A minibinder for the YjgF-like protein of Postia placenta

The starting design is a 65-residue minibinder that lays its strands across helices of the target, a YjgF-like protein from Postia placenta. The structures and binding outcomes here are all computed, with no measurements behind them.

Target sequence: MDIDVSPTRDTTRRVQYCSKWKRIGNTIYVSASVGCDMMYHQRAPTPREQMELGIANMMAAVQGAGSNKDYIAKLTMYLTRKDNHFDMMMSILAQYFGKPEDVPPWTCLGVSALPQATCFAIECICEFPGQLPPSGTATLSGRSVTSETPNQDYDA

Starting design: MIENVRARVRRVNAPEQVADFNAFRSGDRLYVIVDGRVVLRFRLIDGRFRRVLGPPSRPLEAEVL

Predicted complex (target, then binder):
Amino acid sequence: MDIDVSPTRDTTRRVQYCSKWKRIGNTIYVSASVGCDMMYHQRAPTPREQMELGIANMMAAVQGAGSNKDYIAKLTMYLTRKDNHFDMMMSILAQYFGKPEDVPPWTCLGVSALPQATCFAIECICEFPGQLPPSGTATLSGRSVTSETPNQDYDA
Amino acid sequence: MIENVRARVRRVNAPEQVADFNAFRSGDRLYVIVDGRVVLRFRLIDGRFRRVLGPPSRPLEAEVL
Repeated sequence: MDIDVSPTRDTTRRVQYCSKWKRIGNTIYVSASVGCDMMYHQRAPTPREQMELGIANMMAAVQGAGSNKDYIAKLTMYLTRKDNHFDMMMSILAQYFGKPEDVPPWTCLGVSALPQATCFAIECICEFPGQLPPSGTATLSGRSVTSETPNQDYDA
Repeated sequence: MIENVRARVRRVNAPEQVADFNAFRSGDRLYVIVDGRVVLRFRLIDGRFRRVLGPPSRPLEAEVL
């Protein structure tokens, strides 16, 4: 009697909107995520919560593609109220990535609007760890073709 | 504190029904991740992570491992 976290029905399982991520070679391109609950389509109530949920949504896709935080090569962030929210965003990045040298290269843009009236969006480019040779073994290579379009078993 | 964690999720009304998941924690919020998606959200309320935005008939709690 396990906890069932799979939705039994939703429309996004049967209709593919776009890839959450796509891998070409060792490079993984992750779609932008907003601070909105994709299961219930509700925007998080505050800018901080939208940033947290947006990052959580992005990291879920990164993990689903078989990558992790250490393999993020580039972040791109979007703020509808950049002058008001930039320092909050930078504080969250510092708490997550830690030292400045561990923060991926990034770009932050002010934009006029984002989906569902959210104030924050984040996307990334990351690498599949199978090519990184910290020990020189080839055990992490060779997964490039089986993960290019993951099956979406969960309802939004 | 913002970090990737493991989380134990339990049914409130059937506490023997428990499972462990990858999760993302940011302060008093916890996001359970399954197969590339955030599927459960929790908020720390009175020392316990309690599910938000879920069906009222299926209350869940979580703890960070």

Binder Phe24, Tyr31 and Ile33 cover the target helix around Ala56 and Ala60, while binder Ile2 and Asn4 meet target Tyr96. Binder Arg29 and Arg41 pair with acidic side chains, and several hydrophobic residues hold Ile3 and Val5 in the target's N-terminal tail. Each step mutates the baseline, meaning the best binder so far, and only improvements carry forward.

As a variant of the baseline, Asn4→Met/Phe21→Leu/Tyr31→Arg is predicted to be a much weaker binder. The original residues touch the target's Tyr96, tail and Ala56 helix, respectively. The variant cannot be placed reliably, and no single mutation can be blamed.

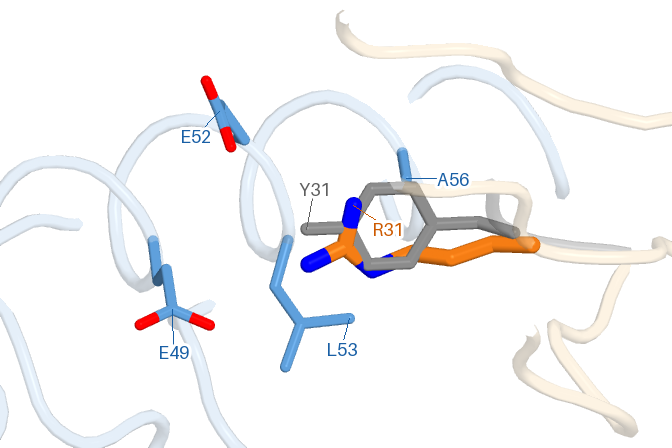
Tyr31→Arg near target Glu52, Leu53 and Ala56, with the old side chain gray, the new one orange and target residues blue. These views use one predicted model apiece and draw its polar contacts as dashes; some don't hold up in repeat predictions, and the text doesn't count them.

Gln17→Asn/Tyr31→Met likely makes a poorer binder than the baseline. Binder Asn17 gains a hydrogen bond to the backbone of target Met1, but binder Met31 touches only target Ala56, where tyrosine also covers Glu52 and Leu53. Losing the broad ring may matter, as may the lost bond from binder Asn4 to target Tyr96.

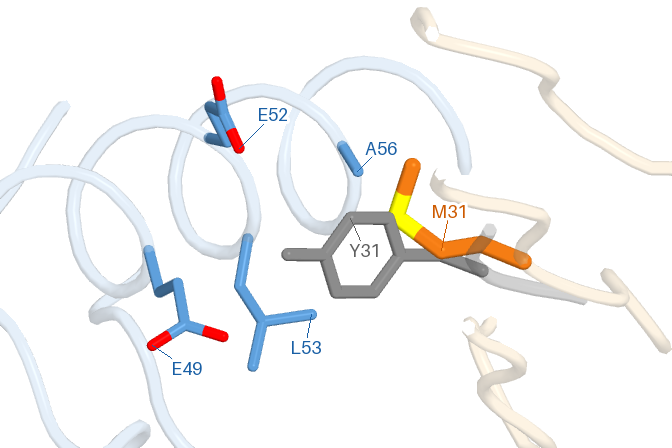
Tyr31→Met beside target Glu52, Leu53 and Ala56.

With Asn4→His, predicted engagement of the target is about unchanged. Histidine keeps the hydrogen bond to target Tyr96 and also reaches target Met59 and Gln63. These extra contacts bring no clear benefit, so asparagine stays.

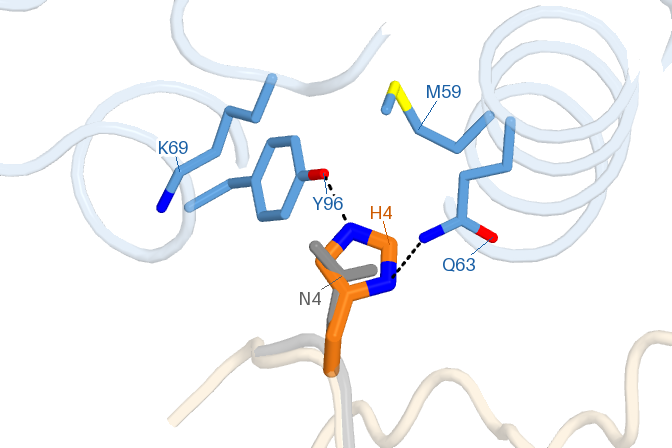
Asn4→His among target Met59, Gln63 and Tyr96.

The Glu3→Tyr/Val18→Tyr/Leu53→Trp variant is predicted to bind much more weakly. It has no dependable position on the target. Binder Glu3 and Val18 only graze the surface, whereas binder Leu53 rests against target Asp37, Tyr40 and Gln42. Tryptophan might crowd that loop, but all three mutations add bulk.

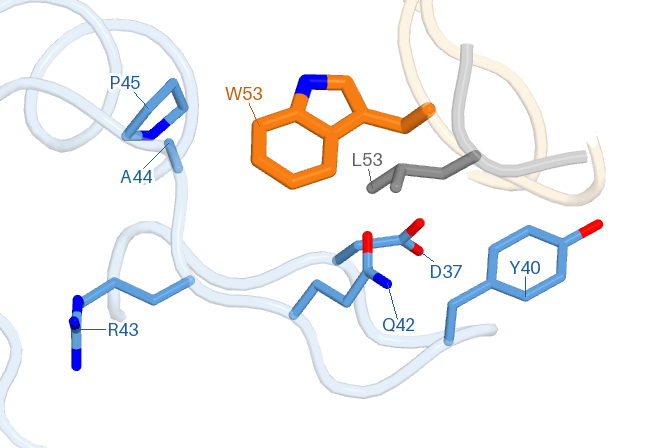
Leu53→Trp near target Asp37, Tyr40 and Gln42.

Val34→Asp/Arg58→Gln likely gives a better binder, and it becomes the baseline. Binder Val34's contact with target Val5 disappears, as does binder Arg58's faint touch on target Asp4, and neither replacement makes a lasting contact. Elsewhere, binder Tyr31 gains a hydrogen bond to target Glu52, but the contacts do not clearly explain the improvement.

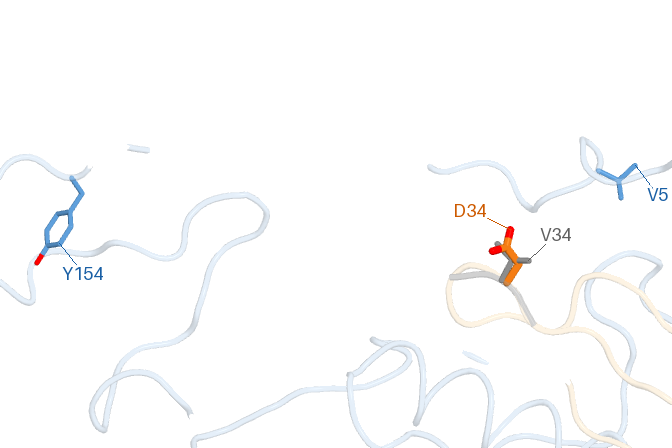
Val34→Asp with target Val5 and Tyr154.

With Ile2→Asp, predicted engagement falls sharply. Isoleucine lies against target Ile92, Gln95 and Tyr96, and the variant finds no convincing fit. A short, charged side chain probably suits this largely hydrophobic patch poorly.

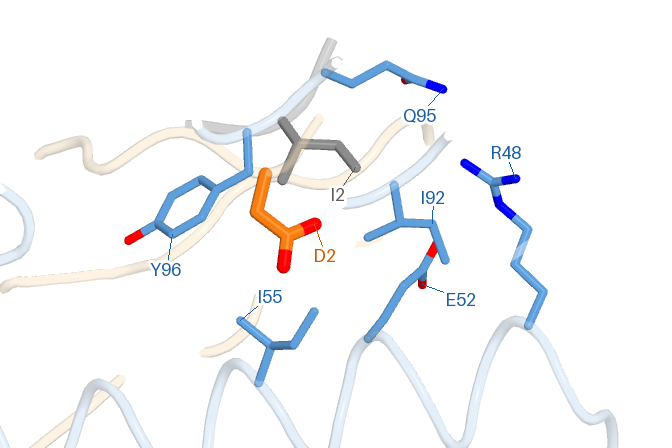
Ile2→Asp, overlaid on the earlier design's pose, near target Ile92, Gln95 and Tyr96.

Phe24→Ser/Arg51→Phe/Leu53→Ile is modelled as a much weaker binder than the baseline. It removes the ring that covers target Ile55, Ala56 and Tyr96, along with the arginine that hydrogen-bonds to target Tyr40, and reshapes the side chain next to target Gln42. Its placement is uncertain, and any of these changes could contribute.

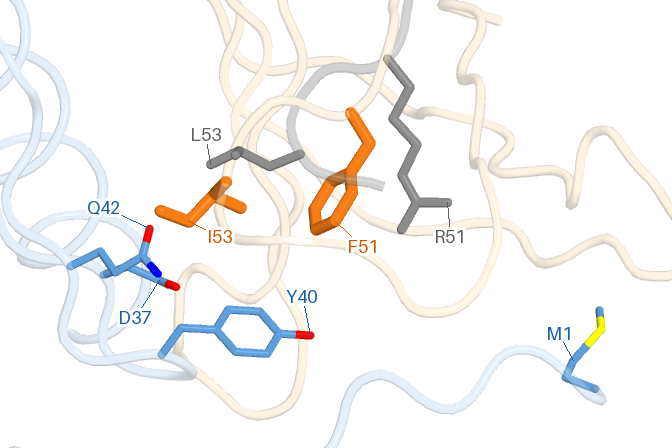
Leu53→Ile and Arg51→Phe near target Asp37, Tyr40 and Gln42.

Ser26→Asn/Ile33→Val/Arg41→Lys likely yields a far poorer binder. The original residues hydrogen-bond to target Glu52, touch target Ala60 and form a salt bridge with target Asp37, respectively. Although the mutations are conservative, no trustworthy complex emerges, suggesting that exact reach matters somewhere in this group.

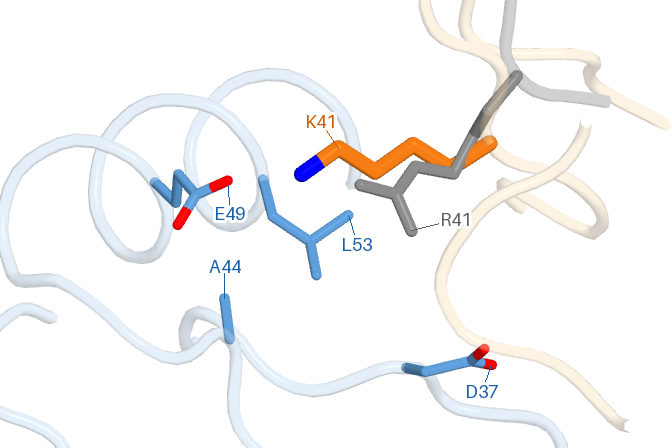
Arg41→Lys near target Asp37, Glu49 and Leu53.

With Asn4→His/Val5→Leu/Asp34→Ile, predicted engagement strengthens, and all three enter the baseline. Binder His4 lies against target Lys69 and Tyr96, bonding to the latter's backbone. Binder Ile34 restores contact with target Val5, while binder Leu5 stays off the interface. Binder Arg11 also gains a bond to the backbone of target Asp4. Histidine alone is neutral in the earlier step, so the gain probably involves the other mutations or the combination.

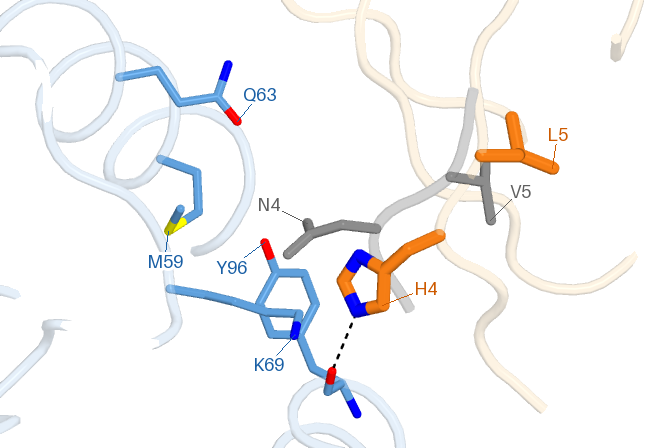
Asn4→His and Val5→Leu with target Met59, Gln63, Lys69 and Tyr96.

Arg43→Asn is predicted to be about as effective a binder as the baseline. It gives up a salt bridge to target Glu49 without replacing it, so that pairing appears dispensable. The baseline keeps arginine.

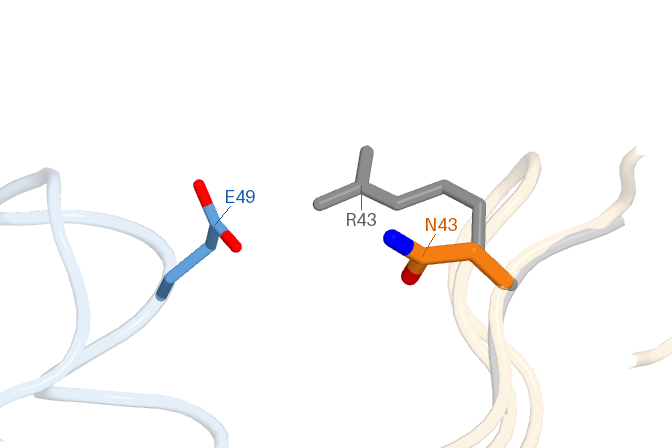
Arg43→Asn beside target Glu49.

Gln58→Trp is likely on par with the baseline and is not kept. Glutamine has no lasting contact, whereas tryptophan lies along the target's tail from Asp4 to Pro7 and bonds to the Asp4 backbone. Binder Arg11 loses its own bond there, so the gain and loss may cancel.

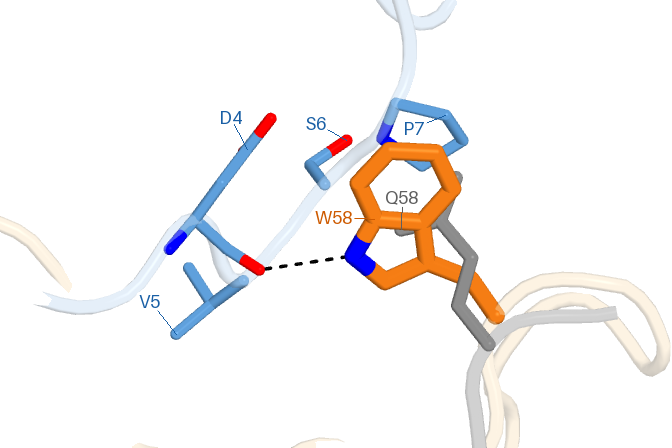
Gln58→Trp with target Asp4, Val5, Ser6 and Pro7.

With Arg41→Ser/Leu60→Ala, computed engagement drops steeply. The binder sits differently: serine loses the salt bridge to target Asp37 and only brushes target Leu53, while alanine gives up a marginal contact with target Val5. The lost arginine is the more plausible cause, though it is not tested alone.

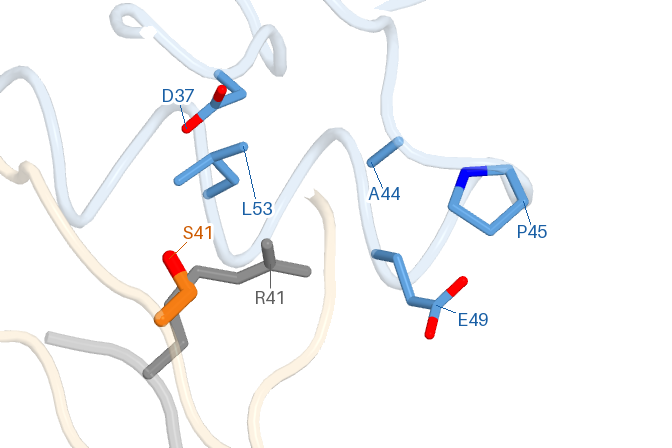
Arg41→Ser near target Asp37, Glu49 and Leu53.

The His4→Gln/Val39→Ala variant is expected to bind far more weakly. Glutamine still hydrogen-bonds to target Tyr96 but lacks the ring's packing against it and target Lys69. As the binder shifts, its residue 39 leaves target Ala56 and Asn57 for target Val5. Either loss of packing could be responsible.

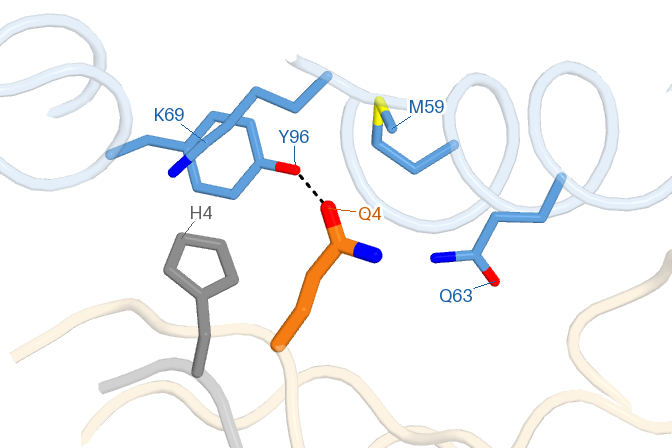
His4→Gln near target Lys69 and Tyr96.

Ile34→Leu likely makes a far poorer binder. Leucine still touches target Val5, but the binder moves, and its His4 and Arg11 lose their bonds to the target backbone. Side-chain shape here may influence how the whole binder settles.

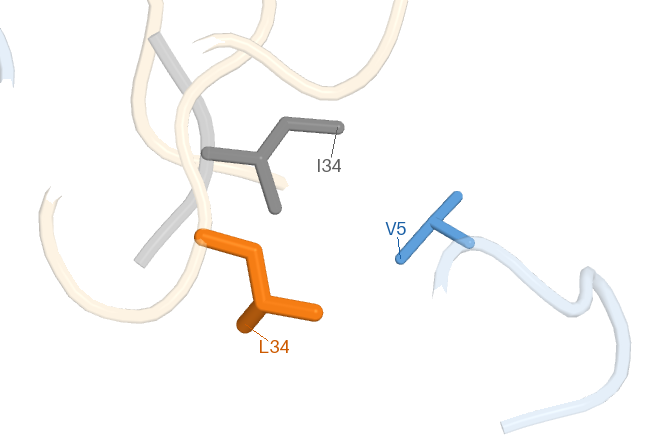
Ile34→Leu beside target Val5.

With Ile34→Val/Gln58→Met, predicted engagement weakens greatly. No reliable arrangement is found. Valine shortens the side chain touching target Val5, while methionine replaces a residue with no regular contact. Since the starting design docks with valine at this position, the contacts alone do not explain so large a loss.

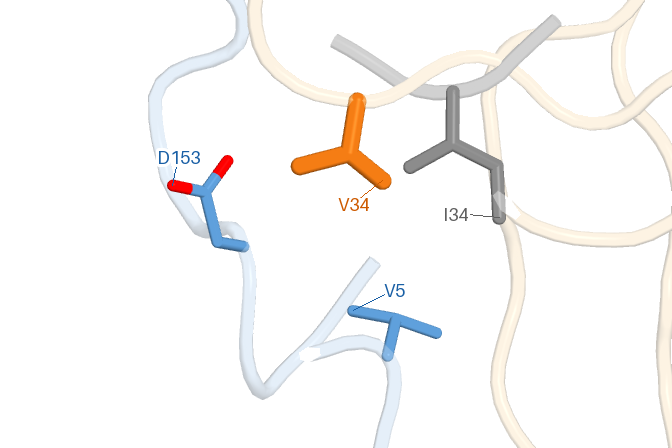
Ile34→Val with target Val5 and Asp153.

Val39→Pro is predicted to be a stronger binder and becomes the baseline. Proline keeps the contacts with target Ala56 and Asn57 and adds target Ala60, while neighboring binder Val38 reaches target Met38 and Tyr154. Because proline restricts the backbone, it may hold this loop in a shape that suits the helix.

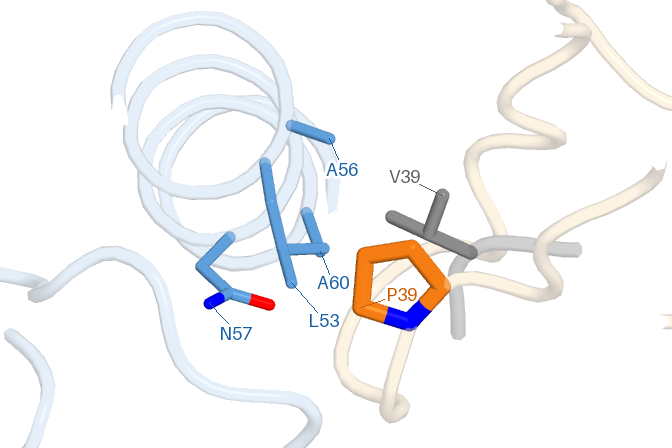
Val39→Pro near target Ala56, Asn57 and Ala60.

Ile2→Glu likely gives a poorer binder than the baseline. Glutamate still touches target Tyr96 but loses target Gln95, and binder Met1 loses its backbone hydrogen bond to that same residue. As with aspartate, a negative charge seems a poor substitute for hydrophobic packing here.

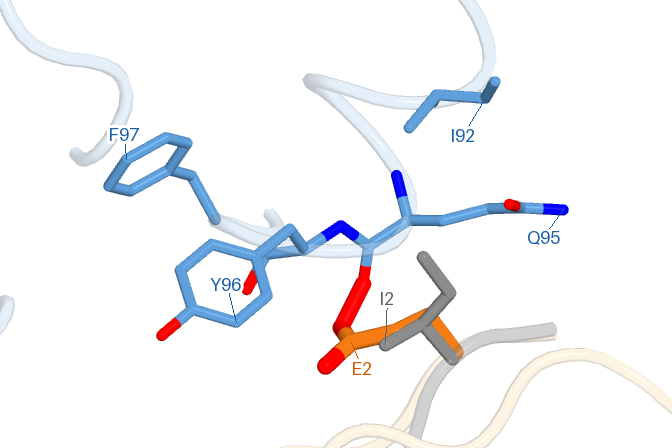
Ile2→Glu near target Ile92, Gln95 and Tyr96.

The best design overall carries Asn4→His/Val5→Leu/Val34→Ile/Val39→Pro/Arg58→Gln. It is predicted to bind far better than the start, with a confidently modelled interface.

Final design: MIEHLRARVRRVNAPEQVADFNAFRSGDRLYVIIDGRVPLRFRLIDGRFRRVLGPPSQPLEAEVL

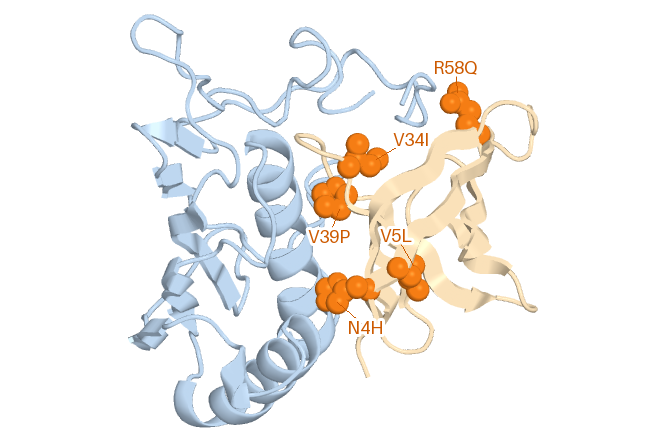
The final complex, with the target pale blue, the binder pale orange and side chains that differ from the start as orange spheres.

The predictions favor a binder that covers the target helix around Ala56 and Ala60 with aromatic and nonpolar side chains, here binder Phe24, Tyr31, Ile33 and Pro39. Of these, only proline's benefit is shown by a single mutation. Around that core, they favor binder Ile2 against target Gln95 and Tyr96 and, in the final setting, binder Ile34 against target Val5. At binder position 4, histidine and asparagine both supply a hydrogen bond to target Tyr96. Polar contacts complete the site: binder Arg41 pairs with target Asp37, and binder Ser26, Arg29 and Tyr31 engage target Glu52.

The predictions argue against acidic residues at binder position 2 and leucine at 34. With less certainty, because the mutations come in groups, they also argue against removing the binder's rings at 24 and 31 or replacing its Arg41. Extra bulk along the target's tail brings no clear predicted gain, so preserving the fit against the helices appears to be the better priority.